Nanobody design against a putative RNA-binding protein from Hamiltosporidium

The target is a putative RNA-binding protein from Hamiltosporidium, possibly one domain of it: MIFRAHISNLHKSCTQETLLKEFKGYSNILEIKVPKNKYGYNKGYAFIDFSSSVEYLRFIKENNGTFINGKPIKIRKSKNSPLNENMVIYKK
The starting binder is a nanobody, numbered here sequentially from its first residue rather than by an antibody scheme: QVQLVESGGGLVQAEGSLRLSCLVSGDVPSRYTIGWYRQAPGKQREFVARIFSGGDTVYADSVRGRFTISKDNSKKTLYLQMGSLQPEDTAVYYCRLRSYGSYWGQGTQVTVSS

The two are predicted to dock like this:
């Protein structure tokens, strides 16, 4: 099962390598995607895929709002994630 | 250049308390996040706590309710008050500042005996 986080408010100079370095220490990362425009700059967002729901939720909690390249990032569950609030098993 | 110097580590009995300090100096950016990490022998470095400029805090689940992060801007010092310490809290504790770059201190050893 793949758990995707959406990262926004990225400085345009952030690359996949930037994010790999910043997020060392989180295991079970399957992929980091940083969509770019035709000029080679990122579009201001990225996706990070986890194989573990525990690591995924911990990653979001621990990193949301932290600074990368001078900007505070925003991290949320992707709409297509099994753990998106609309897809999470309802509890009481 | 940002410099981070941790202090306050040591040997303490289980259920004891310690307060760690991190002195921040150098060309400190106007906007940043700062927090504590730790690394036990043979383990990956892990997040402990973070404090934001507005005073909001985030804690790892393993330390919630036992540790308190705070800062004193006039002294340029970040604190970690550690209570109800257990042997599992034994680690080198690092402070980390993130802004345009990521900066680490050299760490301070905390050893909790049973």
Every structure, contact, gain and loss described below was computed, not measured, and whether any of these designs really binds is unknown.

The first design carried Thr33Met. Thr33 sits in the binder's CDR1, where its side chain hydrogen-bonded to the target's Thr66 and rested against the target's Phe67. Let's talk about Thr33Met: it was predicted to hurt binding to the target badly, so the starting design stayed in place. The model could not settle on a reliable placement for Met33, so its contacts can't be described. A likely reason is that methionine's side chain has nothing to offer Thr66 as a hydrogen-bond partner.

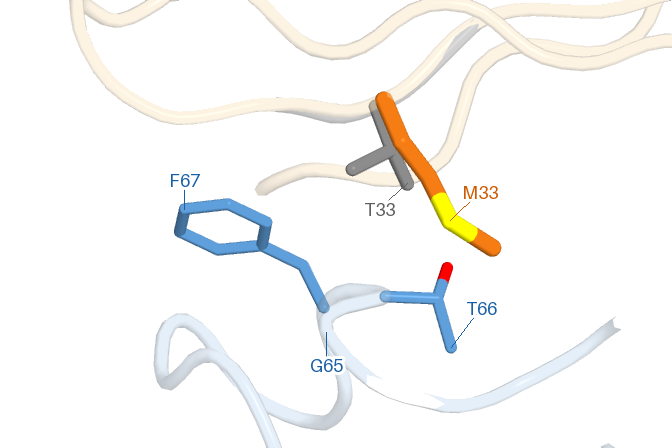
Thr33Met laid onto the earlier design's pose, with the old side chain in gray, the new one in orange and the target's Gly65, Thr66 and Phe67 in blue. Throughout, dashed lines are the polar contacts of just the one model drawn; the discussion ignores those that don't recur across predictions.

The next design, again built on the starting sequence, tried Thr33Ile at the same CDR1 position, replacing the same hydrogen bond to Thr66 and the same contact with Phe67. The predicted affinity of the Thr33Ile variant, set against the best design so far, came out far behind, and the substitution was dropped. Its pose was not trustworthy either. Isoleucine is close to threonine in size but has no hydroxyl, which suggests that the polar group matters here.

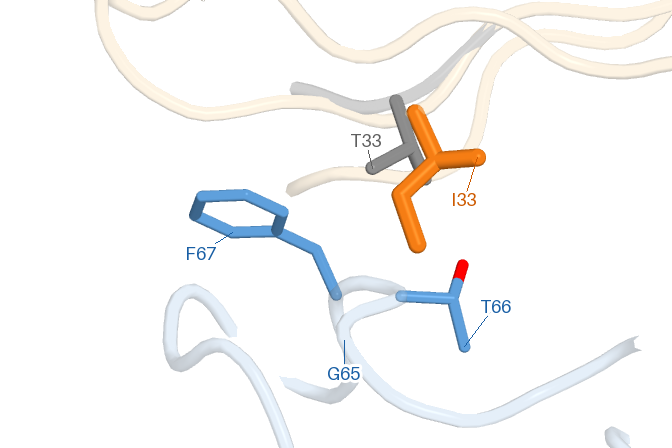
Thr33Ile laid onto the earlier design's pose, with the target's Gly65, Thr66 and Phe67.

Ser99Ile moved to CDR3. Ser99 met the target through its backbone, which hydrogen-bonded to the backbone of the target's Asn69 and Gly70. Flag on Ser99Ile: a large affinity loss was predicted, and the starting design was kept. No dependable pose came with it. Isoleucine still has a backbone, so the pairing was not ruled out in principle; the likelier problem is a bulky, greasy side chain where a small one had been.

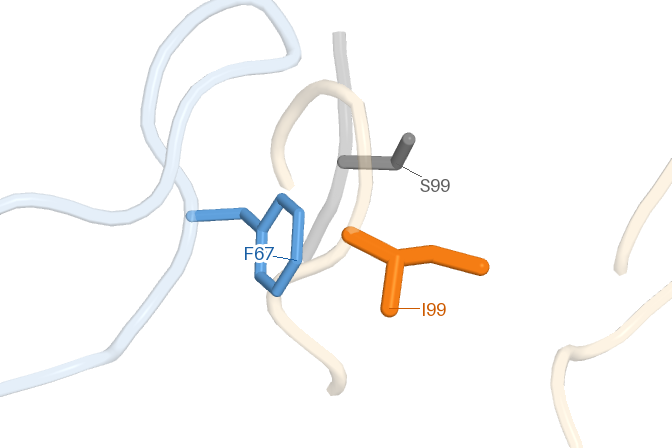
Ser99Ile in CDR3, with the target's Phe67.

Tyr32Trp + Arg50Leu changed two loops at once. Tyr32, in CDR1, made only slight contact with the target's Phe67. Arg50, in CDR2, used its side chain to hydrogen-bond to the backbone of the target's Glu62. Tyr32Trp + Arg50Leu in the binder, when compared with the best design so far, was predicted to produce much looser binding, and neither substitution was kept. The new contacts could not be modelled with confidence. Leucine cannot replace arginine's hydrogen bond, which may be part of the cause, but the pair was never split, so the blame can't be assigned.

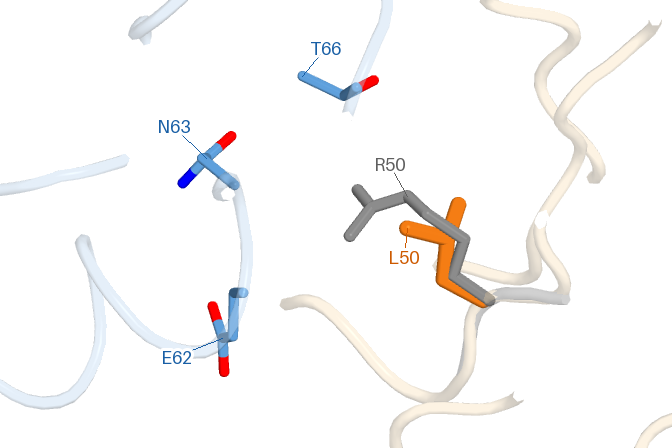
Arg50Leu laid onto the earlier design's pose, with the target's Glu62, Asn63 and Thr66.

Thr33Ser + Val58Trp returned to position 33 and added a change in CDR2. Thr33 still had its hydrogen bond to Thr66 and its contact with Phe67, while Val58 lay against the target's Lys61. Let's talk about Thr33Ser + Val58Trp: together they were predicted to hurt binding to the target, by a clear margin though not a drastic one. The starting design stood. The placement of both new residues was uncertain. Serine keeps the hydroxyl, whereas tryptophan is far larger than valine, so crowding at 58 is one possible reason, but this design cannot separate the two effects.

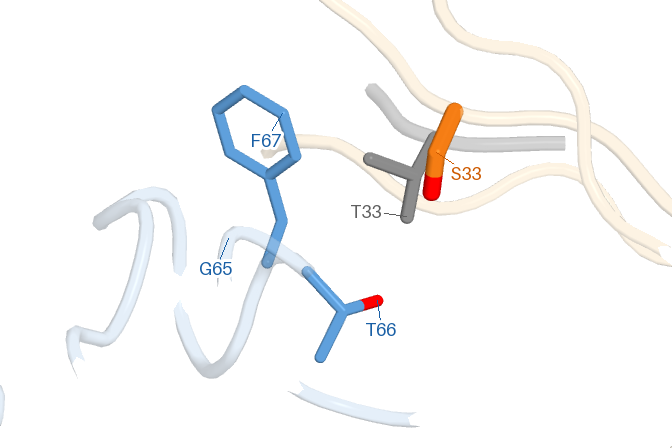
Thr33Ser in CDR1, with the target's Gly65, Thr66 and Phe67.

Ser99Leu put another large hydrophobic residue at the CDR3 position whose backbone paired with that of Asn69 and Gly70. The predicted affinity of the Ser99Leu variant, set against the best design so far, came out far behind, and Ser99 remained. Again the model gave no pose worth reading. Leucine and isoleucine differ in shape but share bulk and greasiness, so the same inference covers both: this spot seems to call for something small.

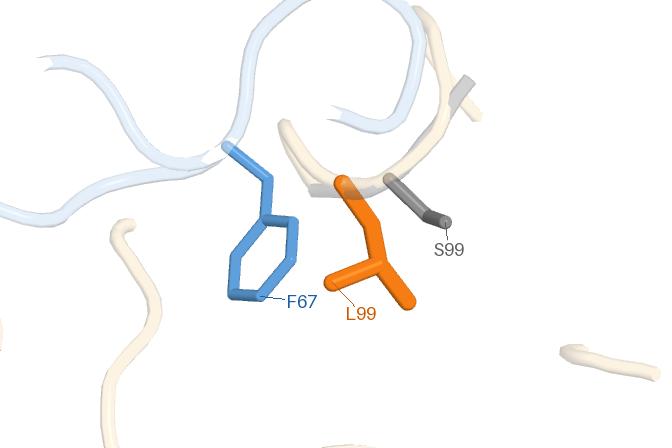
Ser99Leu in CDR3, with the target's Phe67.

Phe52Gln replaced an aromatic residue in CDR2 that lay against the target's Gly65. Flag on Phe52Gln: an affinity gain was predicted, and this design became the new best, the base for what follows. Gln52 kept the contact with Gly65 and added a side-chain hydrogen bond to the backbone of the target's Asn64. Around it, Arg50 also bonded to the Asn64 backbone, Ser53 came to rest on Phe67, and Arg98 bonded to the Phe67 backbone. In exchange, Tyr59 lost its backbone hydrogen bond to Lys61, and Arg98 lost its bond to Asn63. A polar side chain probably suits this exposed stretch of target backbone better than a phenyl ring.

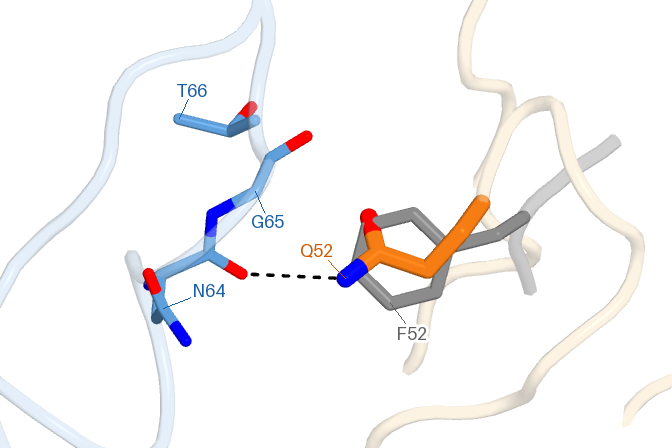
Phe52Gln in CDR2, with the target's Asn64, Gly65 and Thr66.

Val58Ala + Arg98Pro was built on the Gln52 design. Val58 now touched Lys61 and Glu62 only lightly. Arg98, in CDR3, was much busier: it formed a salt bridge with the target's Glu22, hydrogen-bonded to Thr66 and to the backbone of Phe67, and lay against both of those residues. Val58Ala + Arg98Pro in the binder, when compared with the best design so far, was predicted to produce much looser binding, so both were discarded. No reliable contacts were available for the new residues. Proline carries no charge to answer Glu22, a plausible cause, though the alanine may have contributed.

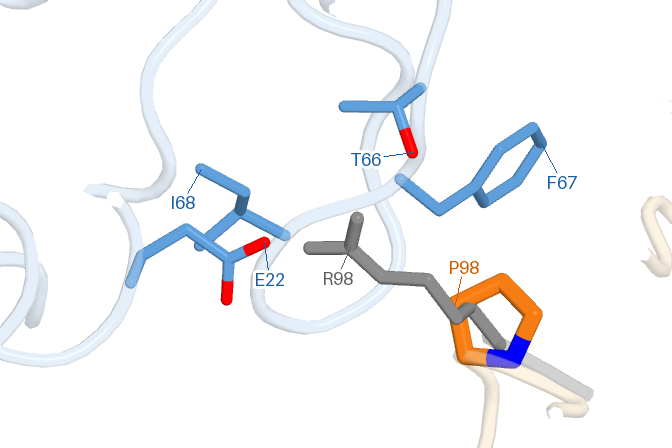
Arg98Pro laid onto the earlier design's pose, with the target's Glu22, Thr66, Phe67 and Ile68.

Tyr59Val trimmed a large aromatic residue in CDR2 that had only a faint contact with the target's Lys61. Let's talk about Tyr59Val: it was predicted to leave binding to the target about the same, and it was not carried forward. Val59 touched Lys61 just as faintly. With so little contact before or after, a neutral result is what one would expect.

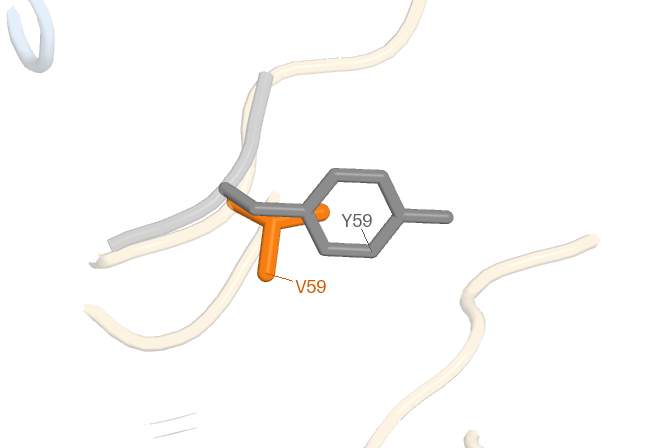
Tyr59Val in CDR2, where no target residue is close enough to be drawn.

Tyr100Lys swapped an aromatic residue for a charged one near the end of CDR3, where Tyr100 lay against the target's Gly70. The predicted affinity of the Tyr100Lys variant, set against the best design so far, came out about even, and Tyr100 was retained. Lys100 made light contact with Asn69 and Gly70. The ring therefore appears dispensable here, perhaps because the target offers it only a small surface.

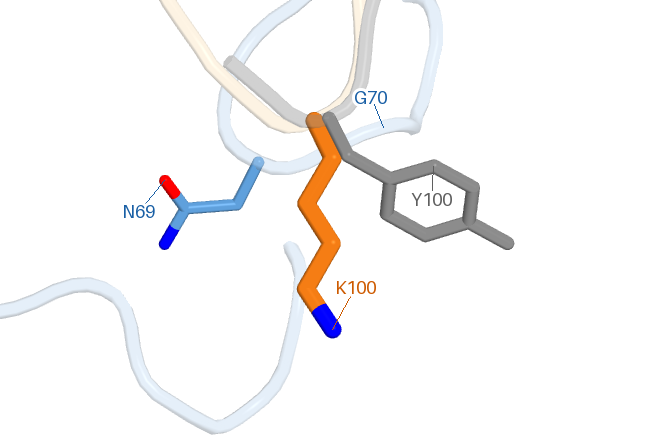
Tyr100Lys in CDR3, with the target's Asn69 and Gly70.

Tyr32Phe + Gln52Glu paired a lost hydroxyl in CDR1 with a new negative charge in CDR2. Tyr32 brushed Phe67, and Gln52 held its hydrogen bond to the Asn64 backbone while resting on Gly65. Flag on Tyr32Phe + Gln52Glu: a large affinity loss was predicted, and the best design so far was unchanged. The new side chains had no trustworthy placement. Glutamate is nearly the same size as glutamine, so its charge is a reasonable suspect, but Tyr32Phe was present too and the cause remains open.

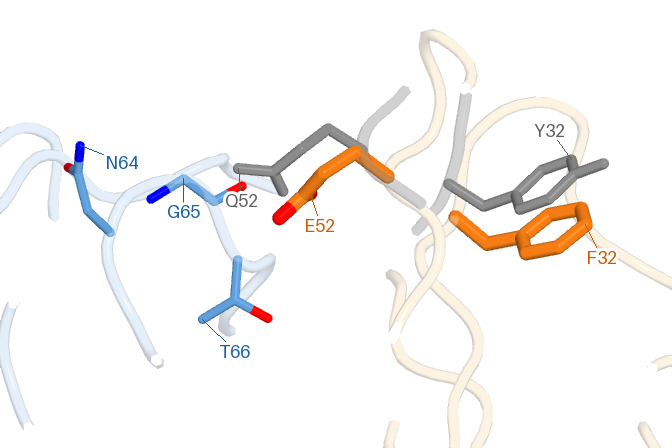
Tyr32Phe + Gln52Glu, with the target's Asn64, Gly65 and Thr66.

Tyr100Pro revisited the CDR3 position that rested on Gly70. Tyr100Pro in the binder, when compared with the best design so far, was predicted to produce much looser binding, and it was rejected. Its pose could not be relied on. Loss of the aromatic ring is a poor explanation, since lysine lost it too at no predicted cost. Proline's rigid backbone is a better candidate, especially beside Ser99, which meets the target through its own backbone.

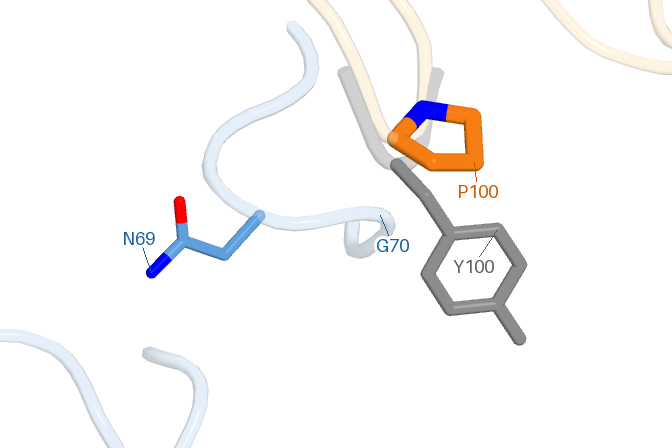
Tyr100Pro in CDR3, with the target's Asn69 and Gly70.

Gln52Thr tested a shorter polar residue in CDR2, in place of the side chain that bonded to the Asn64 backbone and rested on Gly65. Let's talk about Gln52Thr: it was predicted not to change binding to the target noticeably, and Gln52 stayed. Thr52 only grazed Gly65, and the bond to Asn64 was gone. Arg98 picked up hydrogen bonds to Asn63 and the Glu22 backbone but lost its bond to Thr66, while Thr33 and Ser53 drew away from Phe67. The gains elsewhere may have offset the losses.

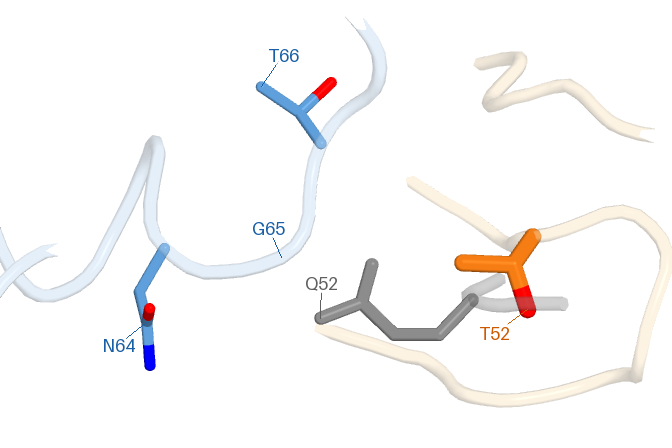
Gln52Thr in CDR2, with the target's Asn64, Gly65 and Thr66.

Val58Ser made a single change at the CDR2 position that lightly touched Lys61 and Glu62. The predicted affinity of the Val58Ser variant, set against the best design so far, came out far behind, so valine was kept. There was no confident model of the serine's contacts. Serine is smaller and more polar, which may suit this spot less well, but valine's light touch does not explain so large a drop.

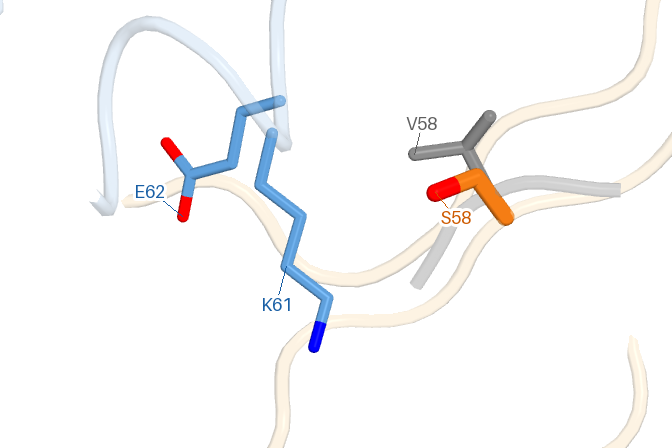
Val58Ser in CDR2, with the target's Lys61 and Glu62.

Arg98Phe acted alone on the CDR3 residue that formed the salt bridge with Glu22, bonded to Thr66 and the Phe67 backbone, and lay against Thr66 and Phe67. Flag on Arg98Phe: a large affinity loss was predicted, and arginine remained. The phenylalanine could not be placed reliably. It is large enough to fill space but has no positive charge for Glu22, which probably accounts for much of the loss.

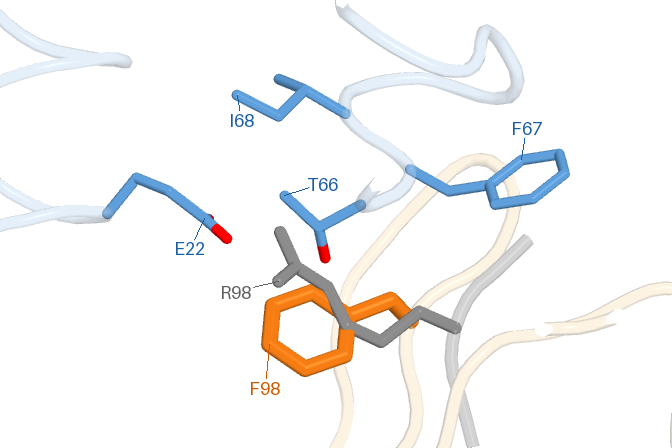
Arg98Phe in CDR3, with the target's Glu22, Thr66, Phe67 and Ile68.

Tyr32Gln + Thr33Glu changed two neighbours in CDR1. In the Gln52 design, Tyr32 only brushed Phe67, and Thr33 rested on Phe67 without its earlier bond to Thr66. Tyr32Gln + Thr33Glu in the binder, when compared with the best design so far, was predicted to produce much tighter binding, and both substitutions were carried forward. Glu33 hydrogen-bonded to Thr66 and to the Phe67 backbone and lay against both residues, while Gln32 touched Phe67 as lightly as tyrosine had. Gln44 now reached Lys24, Val58 rested on Glu62, and Tyr100 moved from Gly70 to His11. Arg31 left Phe67, and Gln52 lost its bond to Asn64. Glutamate's longer polar side chain probably helped, though the two changes were not tested apart.

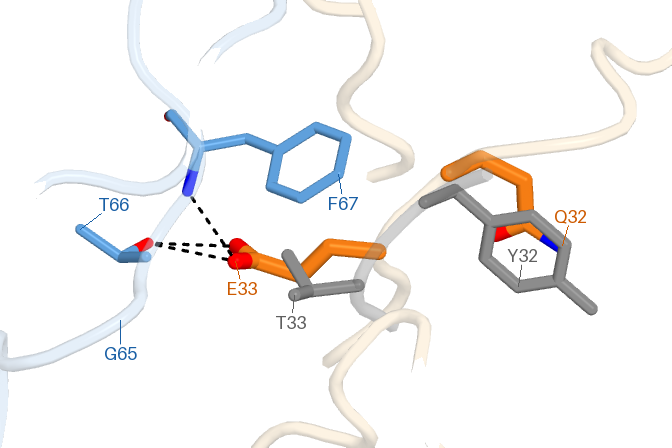
Tyr32Gln + Thr33Glu in CDR1, with the target's Gly65, Thr66 and Phe67.

Arg98Lys exchanged one positively charged residue for another in CDR3. Arg98 held the salt bridge with Glu22, the hydrogen bonds to Thr66 and the Phe67 backbone, and the contact with Phe67. Let's talk about Arg98Lys: it was predicted to help binding to the target, by a clear margin, and it joined the best design so far. Lys98 kept every one of those contacts. The retained charge explains why lysine is tolerated, but the contacts do not show why it came out ahead.

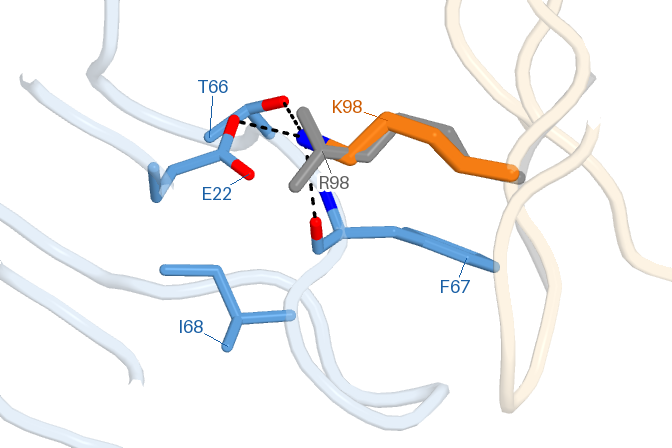
Arg98Lys in CDR3, with the target's Glu22, Thr66, Phe67 and Ile68.

Gln52Ser + Lys98Tyr shortened the CDR2 residue resting on Gly65 and replaced the lysine that bridged to Glu22, bonded to Thr66 and the Phe67 backbone, and lay on Phe67. The predicted affinity of the Gln52Ser + Lys98Tyr variant, set against the best design so far, came out far behind, and neither change was kept. The model offered no dependable pose. Tyrosine has no positive charge for Glu22, a likely contributor, but the serine's share is unknown.

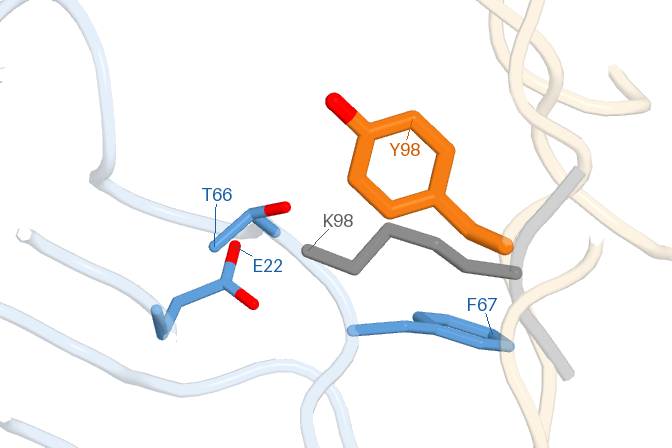
Lys98Tyr laid onto the earlier design's pose, with the target's Glu22, Thr66 and Phe67.

The overall best was therefore the design with Tyr32Gln, Thr33Glu, Phe52Gln and Arg98Lys, predicted to bind far better than the starting nanobody: QVQLVESGGGLVQAEGSLRLSCLVSGDVPSRQEIGWYRQAPGKQREFVARIQSGGDTVYADSVRGRFTISKDNSKKTLYLQMGSLQPEDTAVYYCRLKSYGSYWGQGTQVTVSS

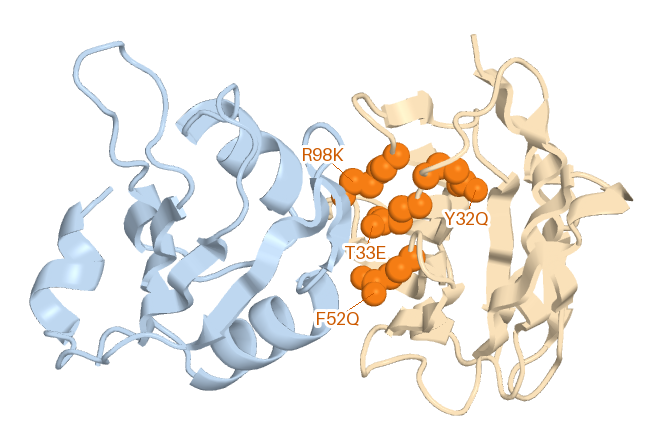
The whole final complex, with the target in pale blue, the binder in pale orange and the side chains that differ from the start as orange spheres.

What this target wants from a binder, as far as the predictions go, is polar and charged side chains set around its Thr66 and Phe67, with a positive charge facing Glu22. Position 98 is the clearest case. Lysine was favored over arginine, and phenylalanine alone was strongly disfavored; proline and tyrosine also fared badly, though each came with a second change. Position 33 favors a side chain that can hydrogen-bond to Thr66. Glutamate did this in the best design, with Tyr32Gln alongside, while methionine and isoleucine are best avoided.

At position 99, the predictions favor keeping the small serine, whose backbone pairs with the target's, and avoiding bulky isoleucine or leucine. Position 100 tolerates tyrosine or lysine but not proline. At position 52, glutamine was favored over phenylalanine and threonine did about as well; glutamate and serine appeared only in losing pairs, so they remain doubtful. Valine is the safe choice at 58, given the large predicted loss with serine, even though its contacts don't fully explain it. Position 59 seems to matter little, as valine matched tyrosine there.

Some positions are less settled. Arg50 bonds to the target's backbone at Glu62 and Asn64 and looks worth keeping, but leucine was tried there only alongside Tyr32Trp. Position 32 touches the target lightly and was never changed alone. Arg96, which forms a salt bridge with Glu22, and Asp61, which forms one with Lys61, were never varied; their opposite charges suit those partners. Arg64 sits near Lys61 with the same charge, a possible weak point that was also left untested.